# Mutating a nanobody against a Bergeyella cardium DUF4286 protein

The target is a DUF4286 family protein from Bergeyella cardium.

Target sequence: MSILSLTFHCPEAVIKNWEKYFNQQLLQSIQGFKSVHQHIFSEIYSEMINEGKNYNLLLFFSTSSDRDDFLNSELLHLKDTIETIFSGEVMTFATLLNAISSSL

Starting nanobody, numbered sequentially along the chain: QVQLVESGGGLVQAGDSLRLSCAASGRLDSILAMGWFRQAPGKERERVASIILKTGKTDYADSVKGRFTISRDNAKRTLYLQMNTLKPEDTAVYYCAAEDHLGAMYWGQGTQVTVSS

This is the structural model for those sequences.
């Protein structure tokens, strides 16, 4: 099982608009990603950052090939969309994870 | 992996200034923020100052606002804490810290600052 971890840092001023964007647009886009069969969206606890929020999106793929295709297509479009909607104020980080153990 | 090494601590008198340095090595591309924490004897560790690496936005604990300044030198991969108008209550071990985008914390070993009246 191949996983893509996406972290979004949202400054305080964009939090409300980010949450609307997630619920109204991003969630629907995720459900339309044919190669993604499961997702988890979370808020990240931070000891250091006092203003703003960090969110994490885990995307689950059956194969590393499906994830690689996603990285080079849908992810690029997703990043462009976020950049456009939030005028570059939302930072995105991507991490590749391979499951060793899971209780799915 | 990120490694952090503090320096610049010492014994000073109230009203003095000190500058702490933190040398960072390893990969910083996953690091969202860096900062300084302190722990006085018998107290919980507290955040003193932080900086978001990509934007340079800073934040300070109320107890140090106007007296302390966090800054960095990107070329030298060094984080600084300029501490002015030091008070006895600033006496603590000061820790450099880094937080990655998943919330994981990386800590230095700490440097002692002692402010005598």
């Amino acid at each position: 099982m191949s996983i893509l971890s996406l972290t979004f840092h949202c400054p305080e001023a964009v939090i409300k608009n980010w949450e609307k964007y997630f619920n109204q647009q991003l969630l629907q886009s995720i459900q339309g990603f044919k190669s993604v069969h499961q997702h988890i969206f979370s808020e990240i606890y931070s000891e250091m950052i006092n203003e703003g929020k960090n969110y994490n999106l885990l995307l689950f793929f059956s194969t590393s090939s499906d994830r690689d295709d996603f990285l080079n297509s849908e992810l690029l479009h997703l990043k462009d969309t976020i950049e456009t909607i939030f005028s570059g104020e939302v930072m995105t980080f991507a991490t590749l994870l391979n499951a060793i153990s899971s209780s799915l | 992996q990120v490694q952090l090494v503090e320096s610049g601590g010492g014994l000073v008198q109230a009203g003095d200034s000190l500058r702490l340095s933190c040398a960072a090595s390893g990969r910083l591309d996953s690091i969202l923020a860096m900062g300084w924490f302190r722990q006085a004897p018998g107290k919980e560790r507290e955040r003193v100052a932080s900086i978001i690496l990509k934007t340079g936005k800073t934040d300070y604990a109320d107890s140090v606002k106007g007296r302390f300044t966090i800054s960095r030198d990107n070329a030298k991969r060094t984080l600084y804490l300029q501490m002015n108008t030091l008070k006895p209550e600033d006496t603590a071990v000061y820790y450099c810290a880094a937080e990655d985008h998943l919330g994981a914390m990386y800590w230095g070993q700490g440097t002692q600052v002692t402010v005598s009246s």

Every structure and effect described here is a prediction, and none rests on a binding measurement.

## CDR3 between the target's loop and strands

What does E to V at position 99, in CDR3, do to the starting baseline? Predicted affinity is lower. The binder's E99 hydrogen-bonds to the target's S46 and to the backbone of E47 and M48, all in one loop. Valine rests against M48 and I49 but has no polar group, and losing those bonds probably explains the drop.

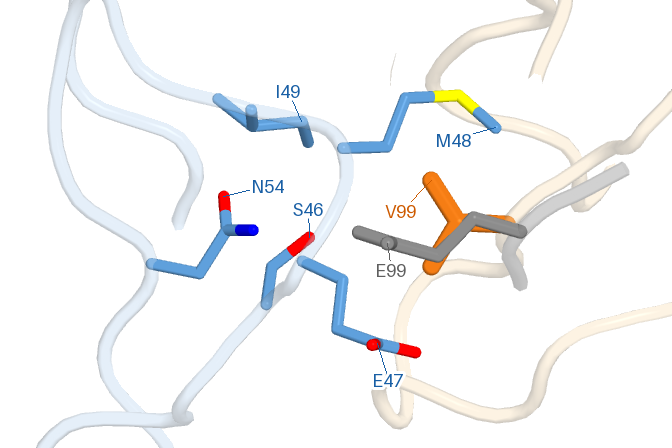
E to V at position 99 near S46, E47, M48 and I49, with the old side chain gray, the new one orange and target residues blue. Throughout, dashed lines are the polar contacts of just the one model drawn; the text counts only contacts that most of the models share.

How about D to L at position 29 in CDR1, with L to R at position 102 in CDR3? The pair is predicted to be deleterious. Position 29 only grazes the target's F93 either way, while arginine keeps just I44 of the leucine's faint contacts with target S5, T7, I44 and N56. Contacts shift elsewhere too, with the binder's R47 and E99 no longer packing on target M48. Neither mutation can be singled out.

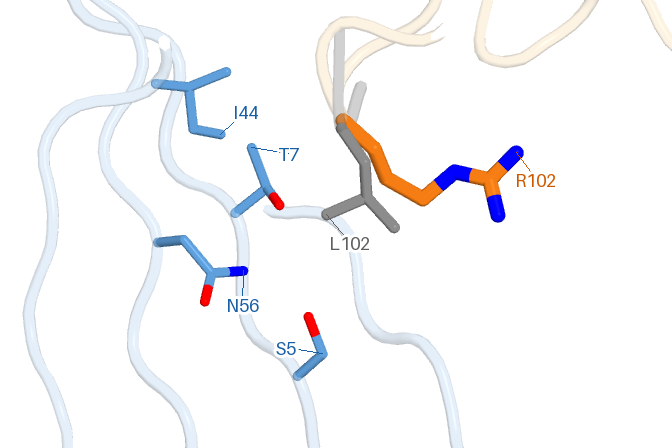
L to R at position 102, beside the target's S5, T7, I44 and N56.

What follows from E to Q at position 99 and L to Y at position 102? Predicted affinity is much lower. The nanobody has no reliable placement on the target, so there are no new contacts to read. Glutamine trades an acceptor oxygen for a donor group, which could upset the bonds to the target's backbone, but the tyrosine may also contribute.

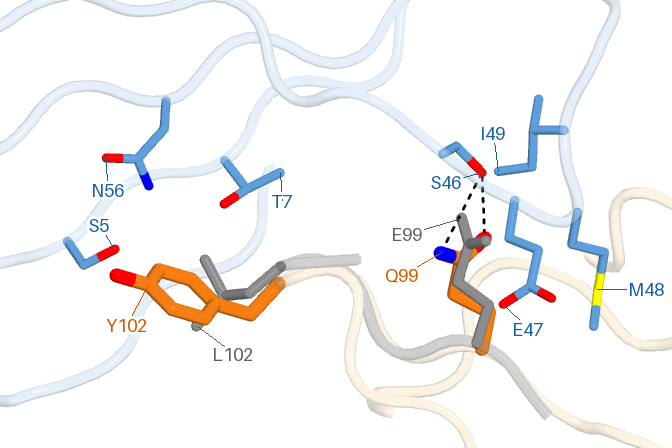
E to Q at position 99 and L to Y at position 102, with target residues including T7 and S46 to I49.

And H to T at position 101 with G to M at position 103? This design is predicted to be neutral, and the baseline stays. Like histidine, threonine touches the target's F93 and bonds to T95, though it now holds T7 through a backbone bond. Methionine adds packing against target I44, S46 and N54, while the binder's L32 loses target H9. Gains and losses may cancel.

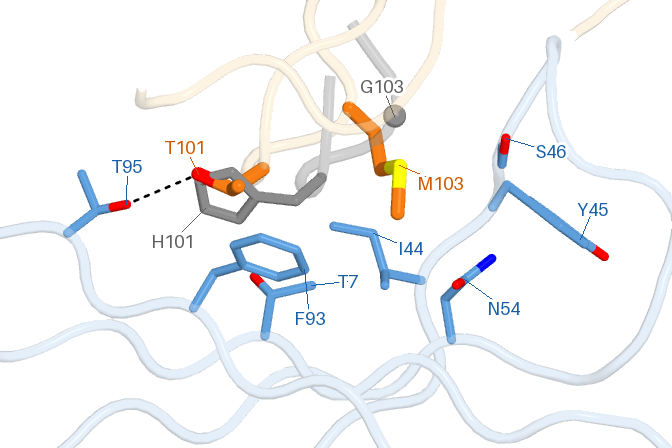
H to T at position 101 and G to M at position 103, near the target's T7, I44, S46, N54, F93 and T95.

## CDR1, CDR2 and the surface around target M48

Does A to G at position 33, in CDR1, make a difference? The mutation is predicted to be tolerated, with no real change, and is not kept. Alanine's methyl group sits against the target's M48 and I49, which glycine only brushes. That small contact seems dispensable.

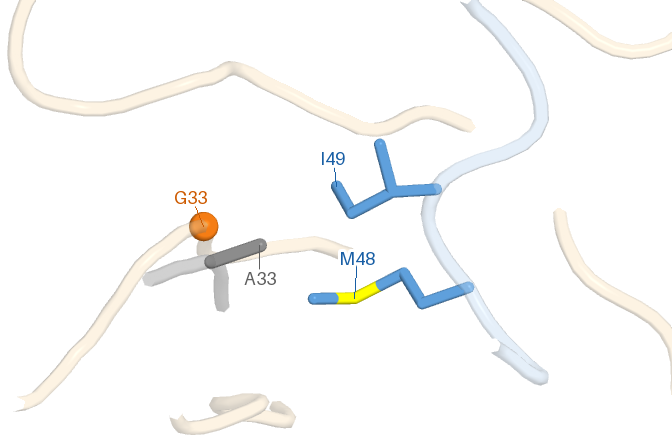
A to G at position 33, next to the target's M48 and I49.

What happens with S to Y at position 50, in CDR2? Predicted affinity is higher, and this design becomes the baseline. Serine touches the target's M48 and bonds to its backbone. Tyrosine spreads across both M48 and I49 and hydrogen-bonds to N50. The binder's R47 takes over bonding to the M48 backbone, and its D59 gains a bond to N50. A ring with a polar tip plausibly suits a loop where hydrophobic and polar residues adjoin.

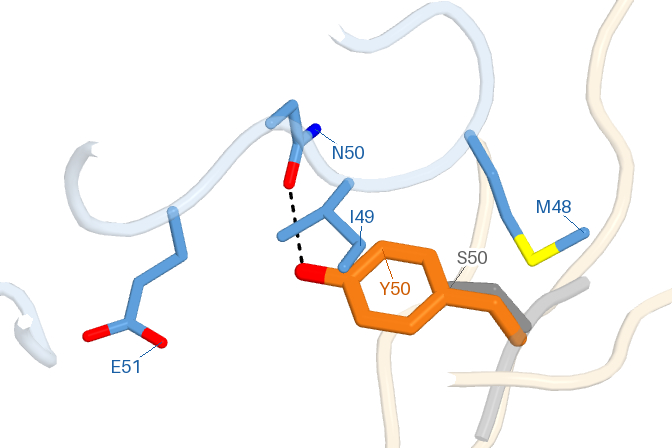
S to Y at position 50, along the target's M48, I49, N50 and E51.

How does L to Q at position 32, in CDR1, fare? It is predicted to be damaging. Leucine nestles among the target's H9, I49, M91 and F93. Glutamine keeps I49 and bonds to H9 but gives up M91 and F93. The new bond apparently cannot repay the lost hydrophobic contact.

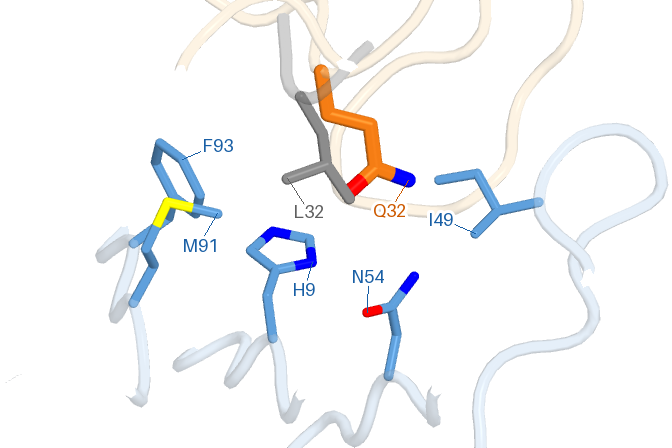
L to Q at position 32, among the target's H9, I49, M91 and F93.

What about S to D at position 30, also in CDR1? Predicted affinity is essentially unchanged, so serine stays for now. It only skims the target's F93, and aspartate makes no lasting contact, which suggests little is at stake here.

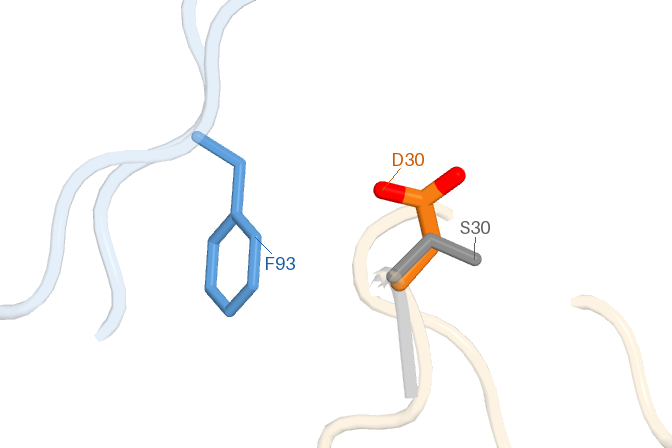
S to D at position 30, shown with the target's F93.

What is the effect of G to Y at position 35, at the end of CDR1? It is predicted to be strongly deleterious. Glycine lies just within reach of the target's M48, and with tyrosine the model finds no dependable binding arrangement. A ring may crowd out the methionine or disturb the nanobody itself.

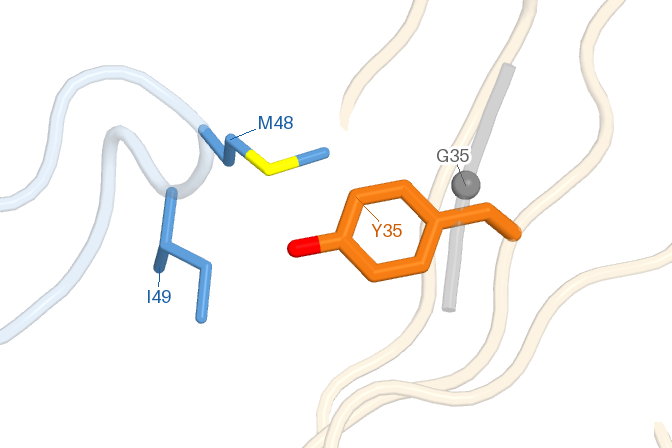
G to Y at position 35, near the target's M48 and I49.

Where do L to S at position 32 and L to Y at position 102 lead? Predicted affinity is lower. Serine retains only a light touch on the target's H9 and I49. Tyrosine lies against target T7 and bonds to T95, contacts that the binder's H101 gives up as it gains H9. The binder's E99 also loses its bond to the backbone of target E47. Lost packing at 32 would echo the glutamine result, but the two effects cannot be separated.

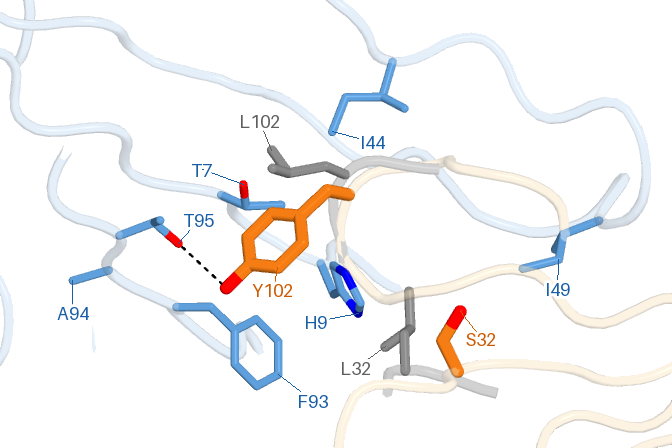
L to S at position 32 and L to Y at position 102, with the target's T7, H9, I49, F93 and T95.

What if G to Y at position 35 comes with D to N at position 59, in CDR2? The combination is predicted to be severely damaging. No trustworthy complex emerges, so the fate of the bond from binder D59 to target N50 is unknown. Tyrosine at 35 does as much harm alone, leaving little to learn about the asparagine.

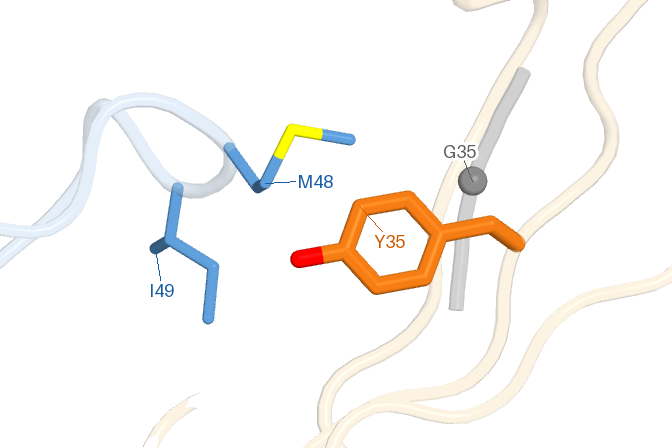
G to Y at position 35, shown with the target's M48 and I49.

Back in CDR3, how do A to I at position 98 and E to H at position 99 perform? They are predicted to be deleterious together. Position 98 stays at the fringe of the target's M48. Histidine preserves the bond to S46 and packs along the loop, but lacks glutamate's bonds to the E47 and M48 backbone. As with valine, that loss is a likely cause, though the isoleucine may matter too.

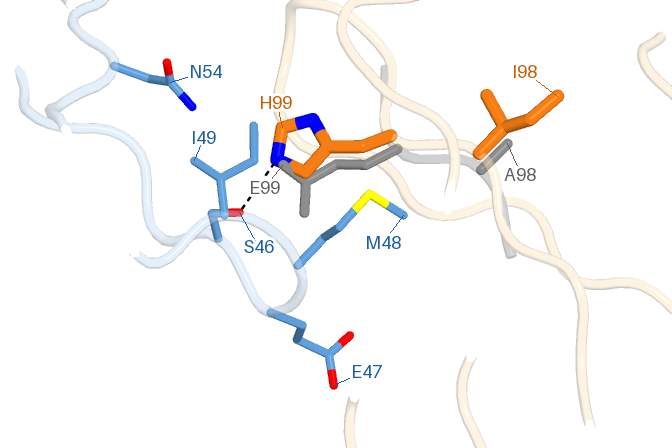
A to I at position 98 and E to H at position 99, beside the target's S46 to I49.

What does Y to L at position 50 bring? Predicted affinity is lower than the baseline's. Leucine still meets the target's M48 but loses I49 and the bond to N50. Hydrophobicity alone seems insufficient here without tyrosine's reach and hydroxyl.

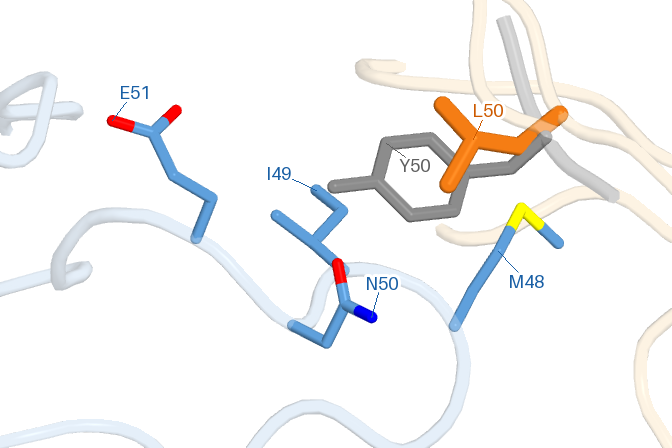
Y to L at position 50, facing the target's M48, I49, N50 and E51.

And G to A at position 35, paired with I to T at position 52 in CDR2? Predicted affinity is far lower. In the baseline, G35 borders the target's M48 and I52 leans on its I49, but this design cannot be placed with confidence. Even a methyl group may be too much at 35, or threonine may weaken the hydrophobic contact at 52.

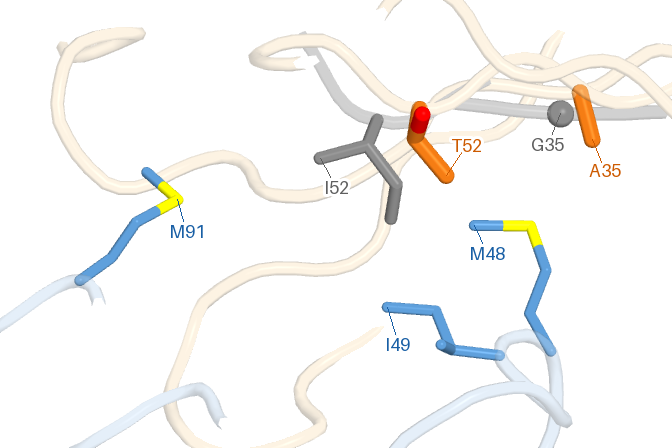
G to A at position 35 and I to T at position 52, near the target's M48, I49 and M91.

## The loop's E51 end and the strands around F93

What comes of S to D at position 30 together with D to S at position 59? The pair is predicted to be beneficial, and both mutations enter the baseline. Position 30 still just skims the target's F93. Serine at 59 gives up the bond to target N50 and sits lightly by N50 and E51, while the binder's R47 and Y50 gain bonds to the backbone of target E47 and E51, respectively. Since aspartate at 30 is neutral alone, the gain points to position 59, perhaps because a negative charge near E51 is gone.

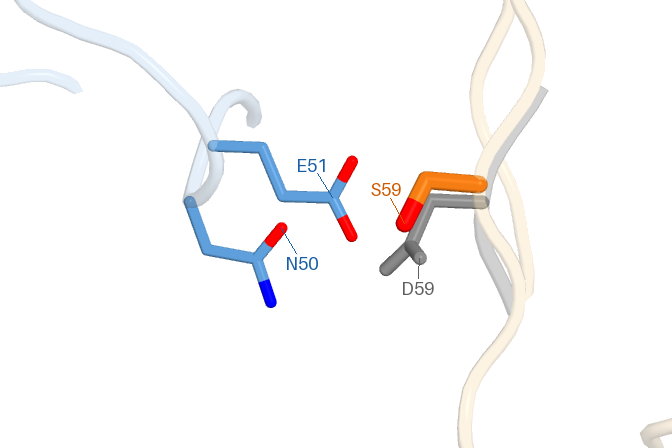
D to S at position 59, beside the target's N50 and E51.

How does H to W at position 101, in CDR3, turn out? It is predicted to be advantageous and becomes the new baseline. Histidine bonds to the target's T7 and packs on T7 and F93. Tryptophan forgoes the bond but covers T7, H9, M91, T92 and F93. The binder's L32 cedes M91 and F93, while its T55 picks up M91 and its D30 meets F93. The broad indole ring probably wins by burying more of the strand surface.

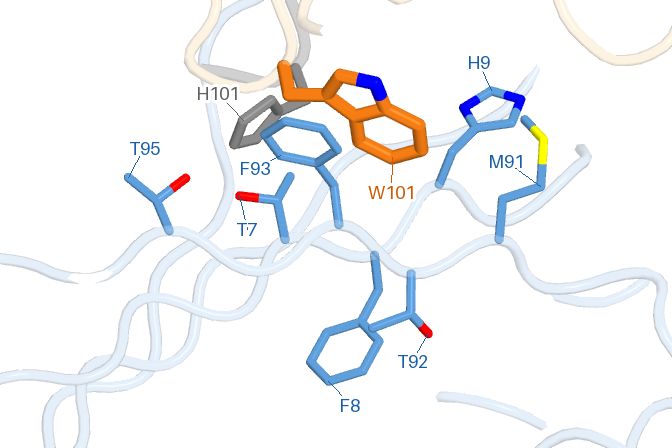
H to W at position 101, against the target's T7, H9, M91, T92 and F93.

Does S to N at position 59 change anything? Predicted affinity is about the same, and serine is retained. In the current baseline it hydrogen-bonds to the target's E51, whereas asparagine only brushes N50 and E51. Being uncharged may matter more here than making that bond.

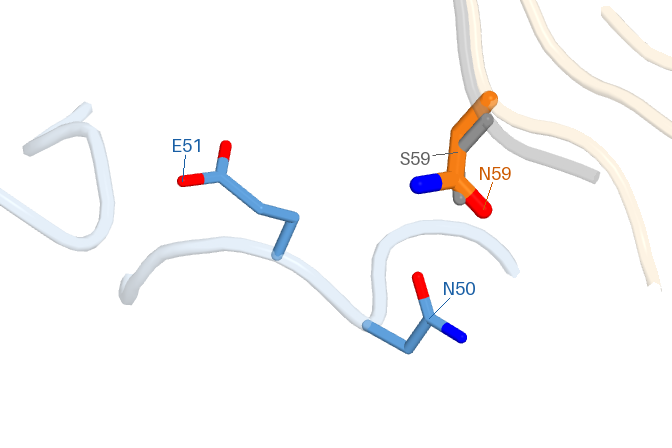
S to N at position 59, next to the target's N50 and E51.

What about D to N at position 29, in CDR1? The mutation is predicted to be neutral and is not carried forward. Both side chains make only glancing contact with the target's F93, so the charge seems unimportant. The binder's W101 loses contact with target T92 at no evident cost.

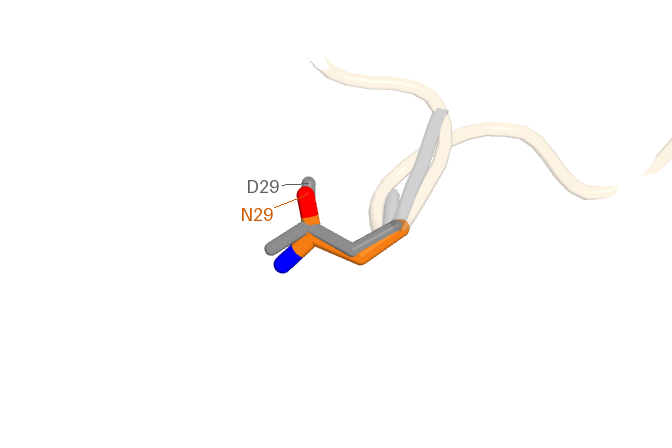
D to N at position 29, with no target residue near enough to be drawn.

## The whole interface

The best design carries S to D at position 30, S to Y at position 50, D to S at position 59 and H to W at position 101. Its predicted affinity is much higher than the starting nanobody's, and its interface is modelled with confidence.

Final sequence: QVQLVESGGGLVQAGDSLRLSCAASGRLDDILAMGWFRQAPGKERERVAYIILKTGKTSYADSVKGRFTISRDNAKRTLYLQMNTLKPEDTAVYYCAAEDWLGAMYWGQGTQVTVSS

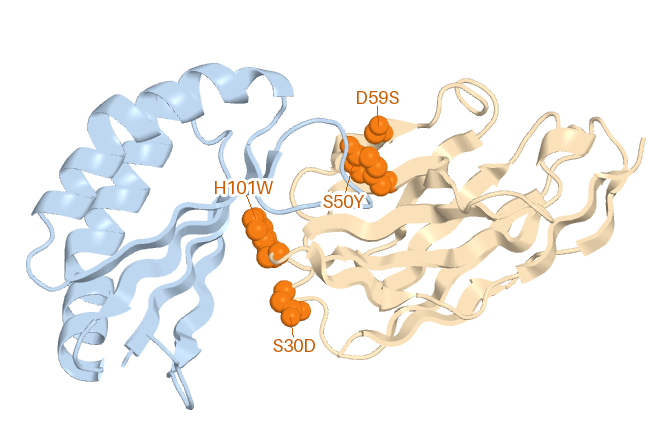
The final complex, with the target pale blue, the binder pale orange and the side chains that differ from the start as orange spheres.

On the target's loop from S46 to E51, the predictions favor hydrophobic packing around M48 and I49 combined with hydrogen bonds to the backbone. The binder supplies these through glutamate at 99 and tyrosine at 50, supported by F37, R47, I52 and M105. Near target E51, they favor an uncharged polar residue at binder position 59, such as serine or asparagine.

On the target's strands, they favor a large aromatic at binder position 101 over T7, H9, M91 and F93, with leucine at 32 bridging H9 and I49. Binder positions 29, 30 and 33 accept the modest changes tried singly.

The predictions argue against replacing the binder's E99, making position 32 polar, trading Y50 for leucine, or adding bulk at 35, where every design without glycine fares far worse.